# Substitutions in an antibody Fv against a Listeria booriae cupin domain protein

The target was an (S)-ureidoglycine aminohydrolase cupin domain-containing protein from Listeria booriae, possibly a single domain of it. The binder was an antibody Fv.

Target: MSVLKVVKKPIIAKAVQFTGDNSFSINALIALCGSVDVYEECFFFKDGELFVRTLEGEFRVTKGSYVIKGNFNEFWAIKEHIFNETYEIT

Starting design: VH: QVQLQESGAELMKPGASVKLSCKTSGYTFTYYNMEWLKQRPGHGLEWVGEIDPLFGSTKYNEKFKGRATFTADTSSNMAYMQLSSLTTEDSAIYYCARMEGLGDIRPLYWGQGTSVTVSS VL: DIVMTQSPSSLSVSAGEKVTLSCKSSQSLLYEYLGRNFLAWYQQKPGQAPKLLIYGASTRYSGVPDRFTGSGSGTDFTLTISSVQAEDLAVYYCQNTRSATPTFGAGTKLELK

Predicted starting complex, target first:
Amino acid sequence: MSVLKVVKKPIIAKAVQFTGDNSFSINALIALCGSVDVYEECFFFKDGELFVRTLEGEFRVTKGSYVIKGNFNEFWAIKEHIFNETYEIT
Amino acid sequence: QVQLQESGAELMKPGASVKLSCKTSGYTFTYYNMEWLKQRPGHGLEWVGEIDPLFGSTKYNEKFKGRATFTADTSSNMAYMQLSSLTTEDSAIYYCARMEGLGDIRPLYWGQGTSVTVSS
Amino acid sequence: DIVMTQSPSSLSVSAGEKVTLSCKSSQSLLYEYLGRNFLAWYQQKPGQAPKLLIYGASTRYSGVPDRFTGSGSGTDFTLTISSVQAEDLAVYYCQNTRSATPTFGAGTKLELK
């Protein structure tokens, strides 16, 4: 198997910064999701840490990370420094 | 200032299709989802659905799925709702409304409403 | 879908009176983790689009007079107008803002004698 050289297609997305377990962050995530029901399907807290559910598993969302909503209504998170290096706020 | 300007009143026959428009100004069109709502006298308000103008992705109330179609034109800041297979039950005022980004506030800015009358 | 039931359907009062409007949901609108109720109230004056009054069951939207008070939790909610004024002639709607398909009550029409 050869190593592929790839370039990521540019996509426009919506994002919310998770600033910790506080009402501002949780309300922003609910708004990103469009309802509490969708938020509860996609996110949960375990031991004081926020997690996002994906088809590949459940991943921790660390304080300061950005939660990204893609154009297929999928969610993921990236750490703040990676967001700053790979996204522009338009 | 945020403004949503809806198209004028429509008089339609059963079985026809109607396309309503919502012209926006005073904000960045792609940053907020647009909702559509139906209001009949005595029946209150019903959510028809919403469009994300950034992606063109849509969600429909099951009651209207298959008959309602939302589109958005980001070059003109216009949202559209097409409703097909009209019946007299579709006679109503239809609003476009901008969703707010706060988790427990849905529509905040509303158009003036478009009256649709379906009669034989 | 969550059914929203408003009562009474209409109410006729004199200026200065206190009124209480009821809104009941078929399922809880409480999000227990935050202790918040996802319920909004709207005022619709004749010939106008609805305007937001209350969100989160009890938080007044900016510019809404203090005479409007939202209360309740879970499935039972009220909108209270402490001293009705002439400009309060309207239909009042409650809205479930918790679910993916938001739903509205049928409204309460407030009339002045």
């Amino acid at each position: 198997m050869s190593v592929l050289k790839v370039v990521k297609k540019p996509i426009i997305a919506k994002a919310v910064q998770f600033t910790g377990d506080n009402s501002f962050s949780i309300n922003a995530l609910i708004a990103l999701c469009g309802s509490v029901d969708v938020y509860e399907e996609c996110f949960f807290f375990k031991d004081g840490e926020l997690f996002v559910r994906t088809l590949e598993g459940e991943f921790r969302v660390t304080k300061g990370s950005y939660v990204i909503k893609g154009n297929f209504n999928e969610f993921w998170a990236i750490k703040e420094h990676i967001f700053n290096e790979t996204y522009e706020i338009t | 200032q945020v403004q949503l300007q809806e198209s004028g009143a429509e008089l339609m026959k059963p079985g026809a299709s109607v396309k309503l428009s919502c012209k926006t100004s005073g904000y960045t069109f792609t940053y907020y989802n647009m909702e559509w709502l139906k209001q009949r006298p005595g029946h209150g308000l019903e959510w028809v659905g919403e469009i994300d103008p950034l992606f063109g992705s849509t969600k429909y109330n099951e009651k209207f799925k298959g008959r309602a179609t939302f589109t958005a034109d980001t070059s003109s800041n216009m949202a559209y709702m097409q409703l097909s297979s009209l019946t007299t039950e579709d006679s109503a005022i239809y609003y476009c409304a901008r969703m707010e980004g706060l988790g427990d506030i849905r529509p905040l800015y509303w158009g003036q409403g478009t009256s649709v009358t379906v009669s034989s | 879908d969550i059914v929203m039931t408003q009562s009474p359907s209409s109410l006729s009062v004199s200026a200065g009176e206190k009124v209480t409007l009821s809104c009941k949901s078929s399922q809880s609108l409480l999000y227990e983790y935050l202790g918040r109720n996802f319920l909004a109230w709207y005022q619709q004056k004749p010939g106008q689009a609805p305007k937001l009054l209350i969100y989160g069951a009890s938080t007044r939207y900016s510019g809404v007079p203090d005479r409007f008070t939202g209360s309740g939790s879970g499935t039972d909610f009220t909108l209270t107008i402490s001293s009705v004024q002439a400009e309060d002639l309207a239909v009042y709607y409650c809205q479930n803002t918790r679910s993916a398909t938001p739903t509205f009550g049928a409204g309460t029409k407030l009339e002045l004698k």

Numbering is sequential along each chain. Binder residues carry VH or VL, and residues without a chain label belong to the target. The site comprised a largely helical stretch from D21 to E40, together with F45, and a neighbouring patch formed by I12 to K14 and K69 to N73.

Nothing was measured experimentally; all structures and binding effects were computational predictions. A script chose the substitutions, and each candidate was compared with its parent, the best design up to that point.

## VL A100L

VL A100, in CDR-L3, lay in marginal contact with S35, D37 and V38. In terms of predicted binding, leucine made the candidate inferior to the parent, and it was dropped. The complex could not be modelled reliably, so no new contacts could be assigned. The larger side chain may have crowded this edge of the interface.

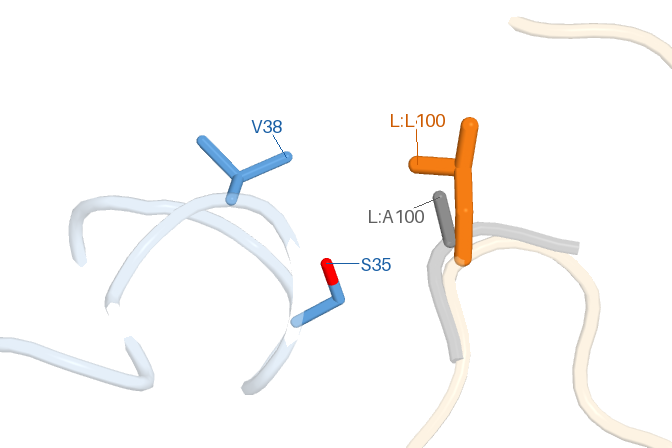
VL A100L beside S35 and V38, with the old side chain gray, the new one orange and target residues blue. In every panel, a dashed line is a polar contact in that particular model; a bond that most other predictions lack is treated as absent in the text.

## VH D52E/G103R and VL F38L

VH D52 formed a salt bridge with K14, VH G103 skimmed N27, I30 and A31, and VL F38 rested against V36. Together, the substitutions appeared detrimental to predicted binding and were discarded. No dependable binding geometry emerged. A lengthened acid, a bulky arginine or the loss of a ring could each have disturbed the fit, and their effects could not be separated.

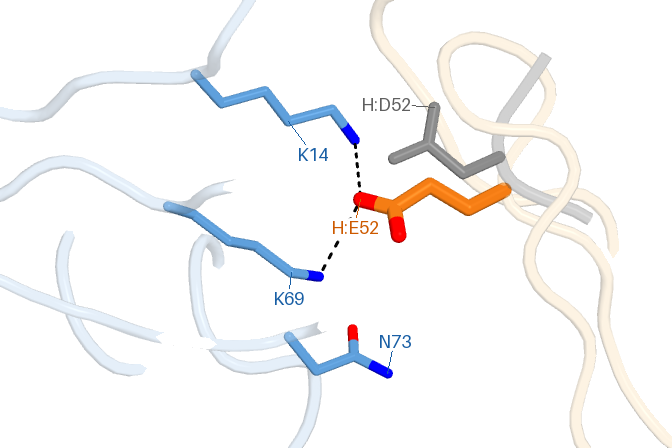
VH D52E with K14, K69 and N73.

## VH T30L and VL Y33V/S99N

VH T30 grazed K14, and VL S99 grazed S35 and D37. VL Y33 hydrogen-bonded to D21 and lay against D21 and F45. The combination was likely a wash for predicted binding, and the parent stayed.

VH L30 found no stable contact, and VL V33 only brushed I26. VL N99 leaned on D37 and hydrogen-bonded to it, while VL Y31 gained a hydrogen bond to E40. VL R98 lost its backbone bond to D37 and its salt bridge to E40. The gains and losses may have cancelled.

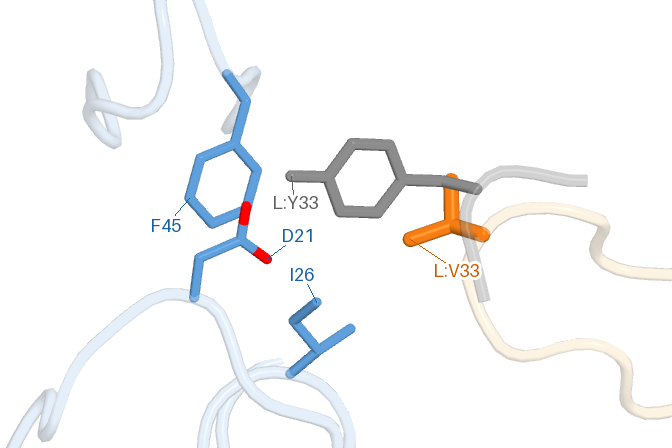
VL Y33V with D21, I26 and F45.

## VL Y31N

VL Y31, in CDR-L1, lay against V36, Y39 and E40. Asparagine left the binder on par with the parent in predicted binding and was not kept. It retained the V36 contact and hydrogen-bonded to E40, but no longer engaged Y39. The polar bond plausibly made up for the lost aromatic surface.

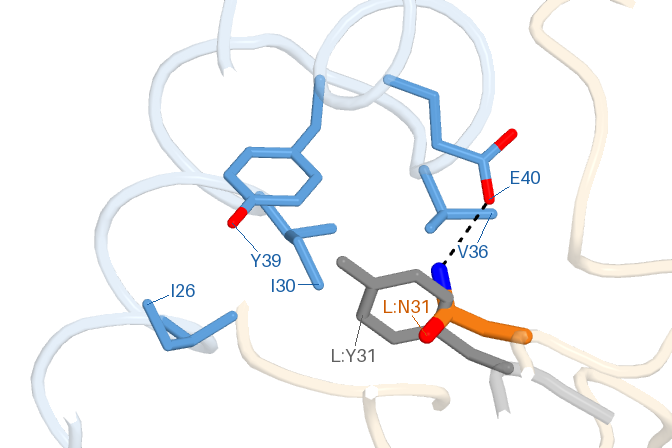
VL Y31N among I26, I30, V36, Y39 and E40.

## VL Y31G

The same tyrosine, with its contacts to V36, Y39 and E40, was replaced by glycine. This appeared severely detrimental to computed binding and was rejected. The candidate could not be placed on the target with confidence. Glycine offers neither a ring nor an amide and may also have loosened the loop, which suggested that this position needed a side chain.

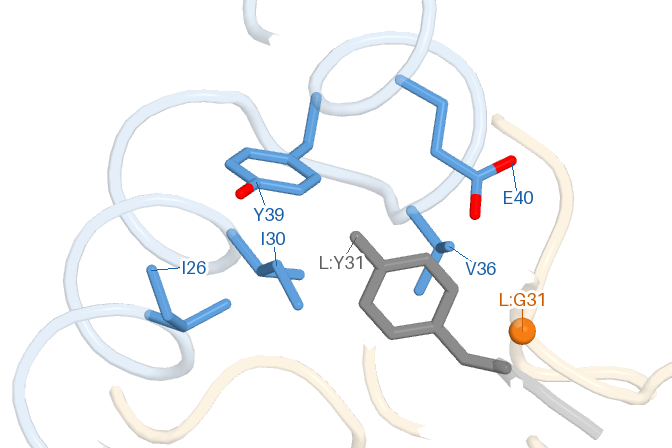
VL Y31G among I26, I30, V36, Y39 and E40.

## VH G103N

VH G103, in CDR-H3, sat at the fringe of N27, I30 and A31. Asparagine was likely a wash, with predicted binding about unchanged, so glycine remained. The new amide made no persistent target contact and was presumably accommodated without contributing.

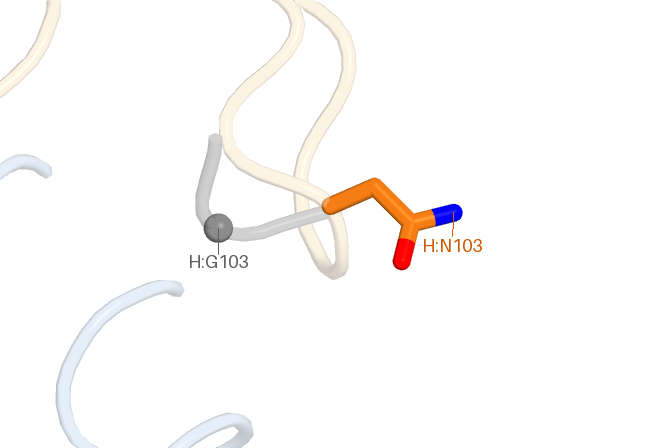
VH G103N, with the old binder superimposed on the new pose and no target residue near enough to draw.

## VL R36K

VL R36, in CDR-L1, made only glancing contact with N27. In the predictions, lysine left the binder level with the parent, and it was not adopted. It met N27 just as lightly, so exchanging one long, positive side chain for another probably altered little.

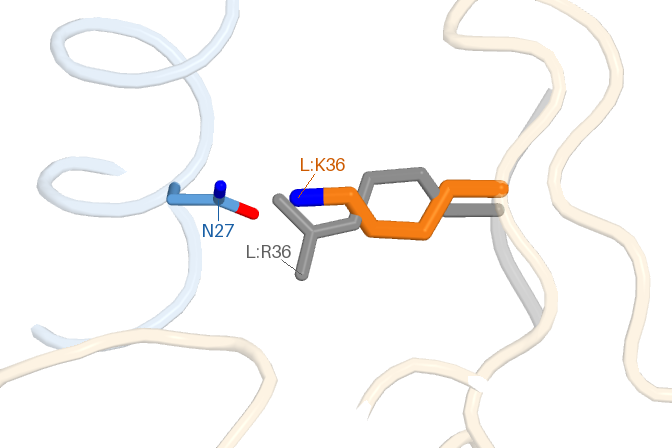
VL R36K beside N27.

## VL Y31F

This substitution removed the hydroxyl from VL Y31, whose side chain contacted V36, Y39 and E40. It appeared beneficial to predicted binding, and the candidate became the parent.

Phenylalanine kept those contacts and added I26 and I30. Without a hydroxyl to solvate, the ring could presumably settle more closely against these nonpolar helical residues. That fitted the whole series: glycine supplied nothing, asparagine traded surface for a hydrogen bond, and phenylalanine best matched the hydrophobic patch.

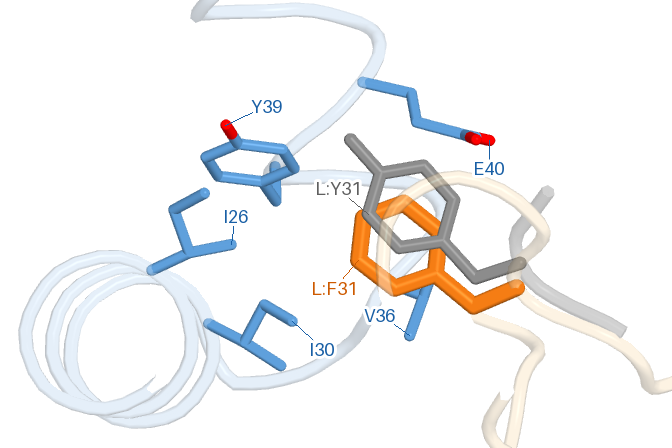
VL Y31F among I26, I30, V36, Y39 and E40.

## VL F38Y

VL F38, also in CDR-L1, rested against V36. Adding a hydroxyl was likely a wash for modelled binding, and the parent was unchanged. Tyrosine preserved the V36 contact and formed no new hydrogen bond to the target, suggesting that the shared ring did the work.

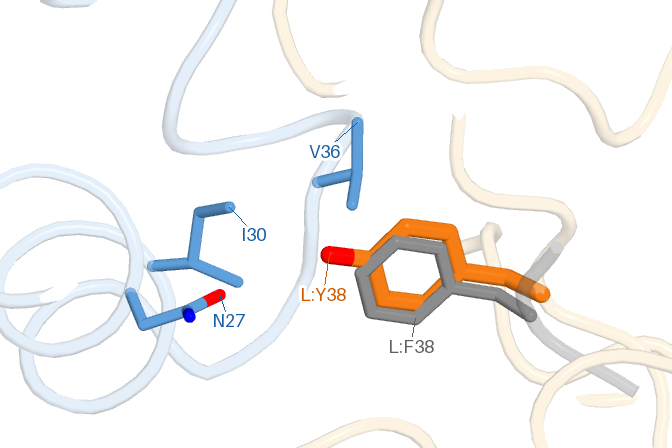
VL F38Y with N27, I30 and V36.

## VH F55L

In the current parent, VH F55 in CDR-H2 contacted A13, K14, K69, G70 and N71. In terms of predicted binding, leucine made the candidate superior to the parent, and it was carried forward.

Leucine held on to A13, K14 and K69, picked up I12 and left G70 and N71. Elsewhere, VL S99 gained a hydrogen bond to D37, while VL Y33 lost contact with F45 and VL L34 with I26. A branched aliphatic group may have fitted I12 and the lysines' hydrocarbon stems better than a flat ring, although the distant shifts left the cause uncertain.

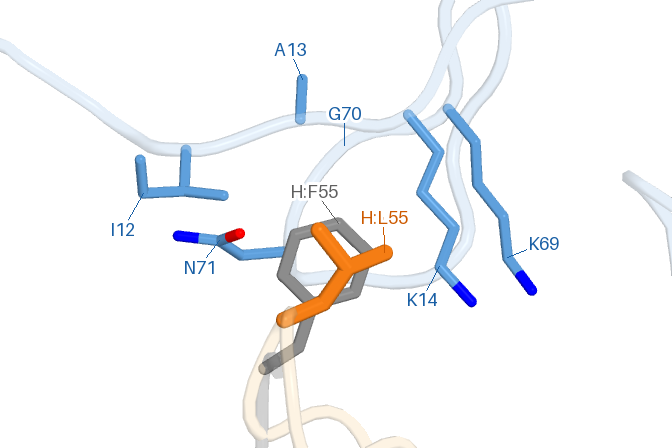
VH F55L with I12, A13, K14, K69, G70 and N71.

## VL F38M/R98G/S99A

VL F38 contacted V36, and VL S99 hydrogen-bonded to D37. VL R98 paired its backbone with those of V36 and D37, lay against V36, and formed salt bridges with D37 and E40. The set appeared detrimental to predicted binding and was dropped.

VL M38 still reached V36, and VL G98 kept the backbone pairing. The arginine's salt bridges and packing disappeared, however, and VL A99 merely brushed S35 and D37. Losing partners for the acidic residues was a plausible cause, though no substitution was isolated.

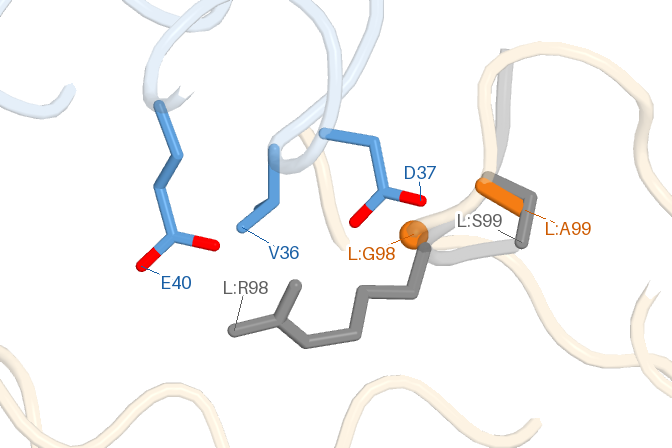
VL R98G/S99A with V36, D37 and E40.

## VL A100S

VL A100 still lay lightly against S35, D37 and V38. Serine was likely a wash in computed binding and was not taken up. It made the same faint contacts. Being close to alanine in size, it probably avoided the crowding suspected for leucine.

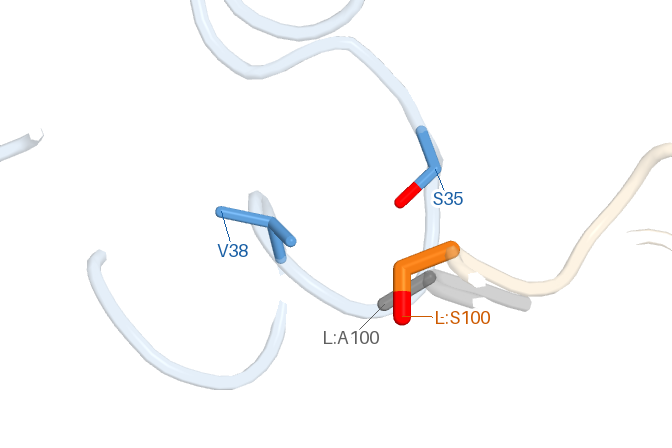
VL A100S beside S35 and V38.

## VH M99S and VL F38Y/A100S

VH M99, in CDR-H3, grazed G34, VL F38 contacted V36, and VL A100 skimmed S35, D37 and V38. Together, the substitutions made the binder superior to the parent in predicted binding, and all were carried forward.

VH S99 had no lasting target contact, and both VL positions kept their previous contacts. VH R106 regained a hydrogen bond to the G34 backbone that the starting design had made. Each VL substitution had been neutral alone, which hinted that the smaller VH residue let CDR-H3 settle. VH M99S was never tested alone, however, so a joint effect remained possible.

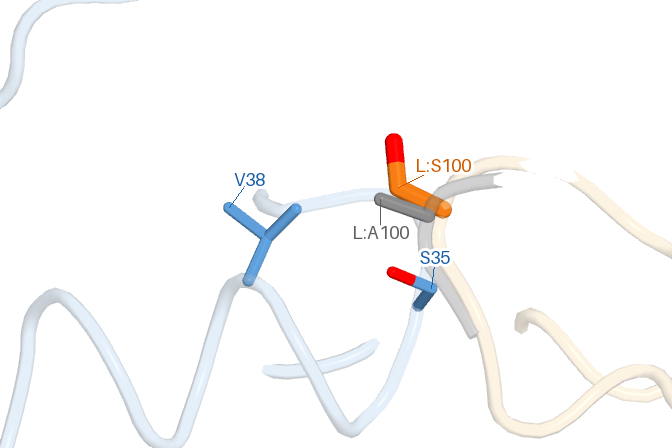
VL A100S, from the combined candidate, beside S35 and V38.

## VH D52W/L55Y and VL L34Q

VH D52 formed the K14 salt bridge, VH L55 contacted I12, A13, K14 and K69, and VL L34 lay against S23 and I26. The set appeared strongly detrimental to predicted binding and was rejected.

VH W52 lay against K14 and N71 without a salt bridge. VH Y55 contacted I12 and N71 and hydrogen-bonded to the I12 backbone. VL Q34 kept I26 and hydrogen-bonded to N27. VH S57 gained a bond to the N71 backbone, while VH L54 lost K14. The new hydrogen bonds apparently could not offset the lost charge pair and rearranged packing, though no single substitution could be blamed.

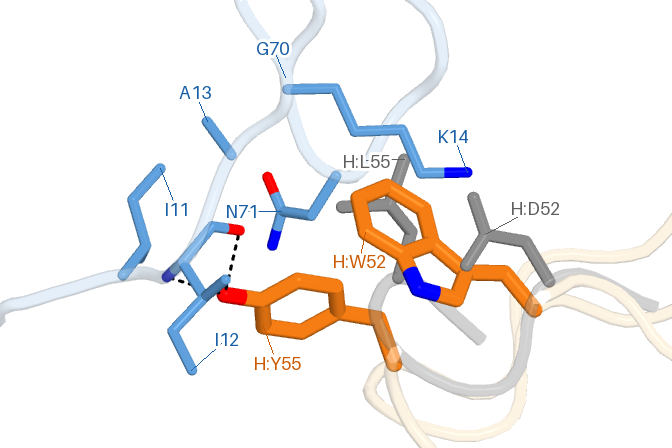
VH D52W/L55Y with I11, I12, A13, K14, G70 and N71, the old binder superimposed on the new pose.

## VL S100Y

VL S100 made slight contact with S35, D37 and V38. Tyrosine was likely a setback for predicted binding, so serine stayed. It lay against V38 and formed a backbone hydrogen bond to S35, gains that did not explain the result. Since leucine had also fared worse here, bulk may have strained the fit of CDR-L3.

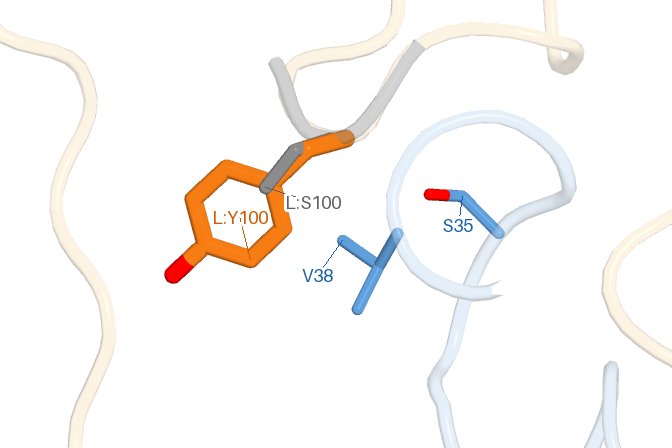
VL S100Y beside S35 and V38.

## VH L55S/L102R/R106N

VH L55 contacted I12, A13, K14 and K69, VH L102 brushed N27, I30 and A31, and VH R106 hydrogen-bonded to the G34 backbone. In terms of predicted binding, the combination made the candidate far inferior to the parent, and it was discarded. No trustworthy complex was obtained. Lost hydrophobic surface, a new charge near I30 and a shortened hydrogen-bond donor could all have contributed.

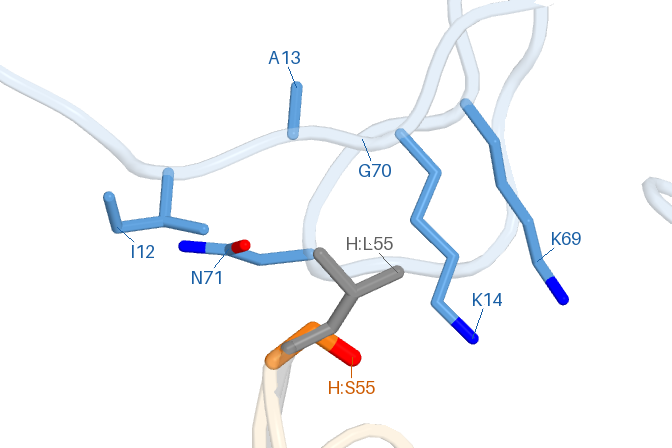
VH L55S with I12, A13, K14, K69, G70 and N71, the variant superimposed on the earlier design's pose.

## The resulting design

The best design carried VH F55L/M99S and VL Y31F/F38Y/A100S. Its predicted binding was far better than that of the starting design, and its interface was modelled with confidence.

Final design: VH: QVQLQESGAELMKPGASVKLSCKTSGYTFTYYNMEWLKQRPGHGLEWVGEIDPLLGSTKYNEKFKGRATFTADTSSNMAYMQLSSLTTEDSAIYYCARSEGLGDIRPLYWGQGTSVTVSS VL: DIVMTQSPSSLSVSAGEKVTLSCKSSQSLLFEYLGRNYLAWYQQKPGQAPKLLIYGASTRYSGVPDRFTGSGSGTDFTLTISSVQAEDLAVYYCQNTRSSTPTFGAGTKLELK

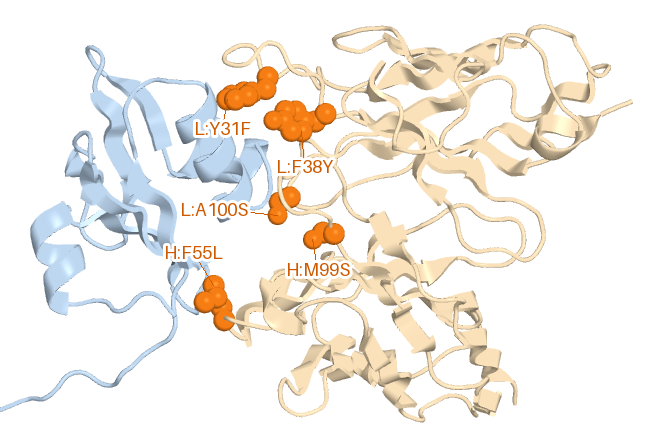
The whole final complex, with the target pale blue, the binder pale orange and side chains that differ from the start as orange spheres.

## What the predictions favored

The clearest preferences were for phenylalanine at VL 31, against I26, I30, V36, Y39 and E40, and leucine at VH 55, against I12, A13, K14 and K69. VH L54 and VL L34 added nonpolar contacts, and either phenylalanine or tyrosine at VL 38 covered V36.

Around these, the best design paired VH D52 with K14, VH R106 with the G34 backbone, and VL R98 with E40 and the V36 and D37 backbone. Candidates that replaced any of these residues fared worse, though always with other substitutions present. VL Y33 bonded to D21 and VL R36 to N27, but both looked more replaceable. Serine at VH 99 was favored in the one combination that included it.

The predictions favored keeping alanine or serine at VL 100, and avoiding bulk there, glycine at VL 31, and combinations that gave up the salt bridges to K14 or to D37 and E40.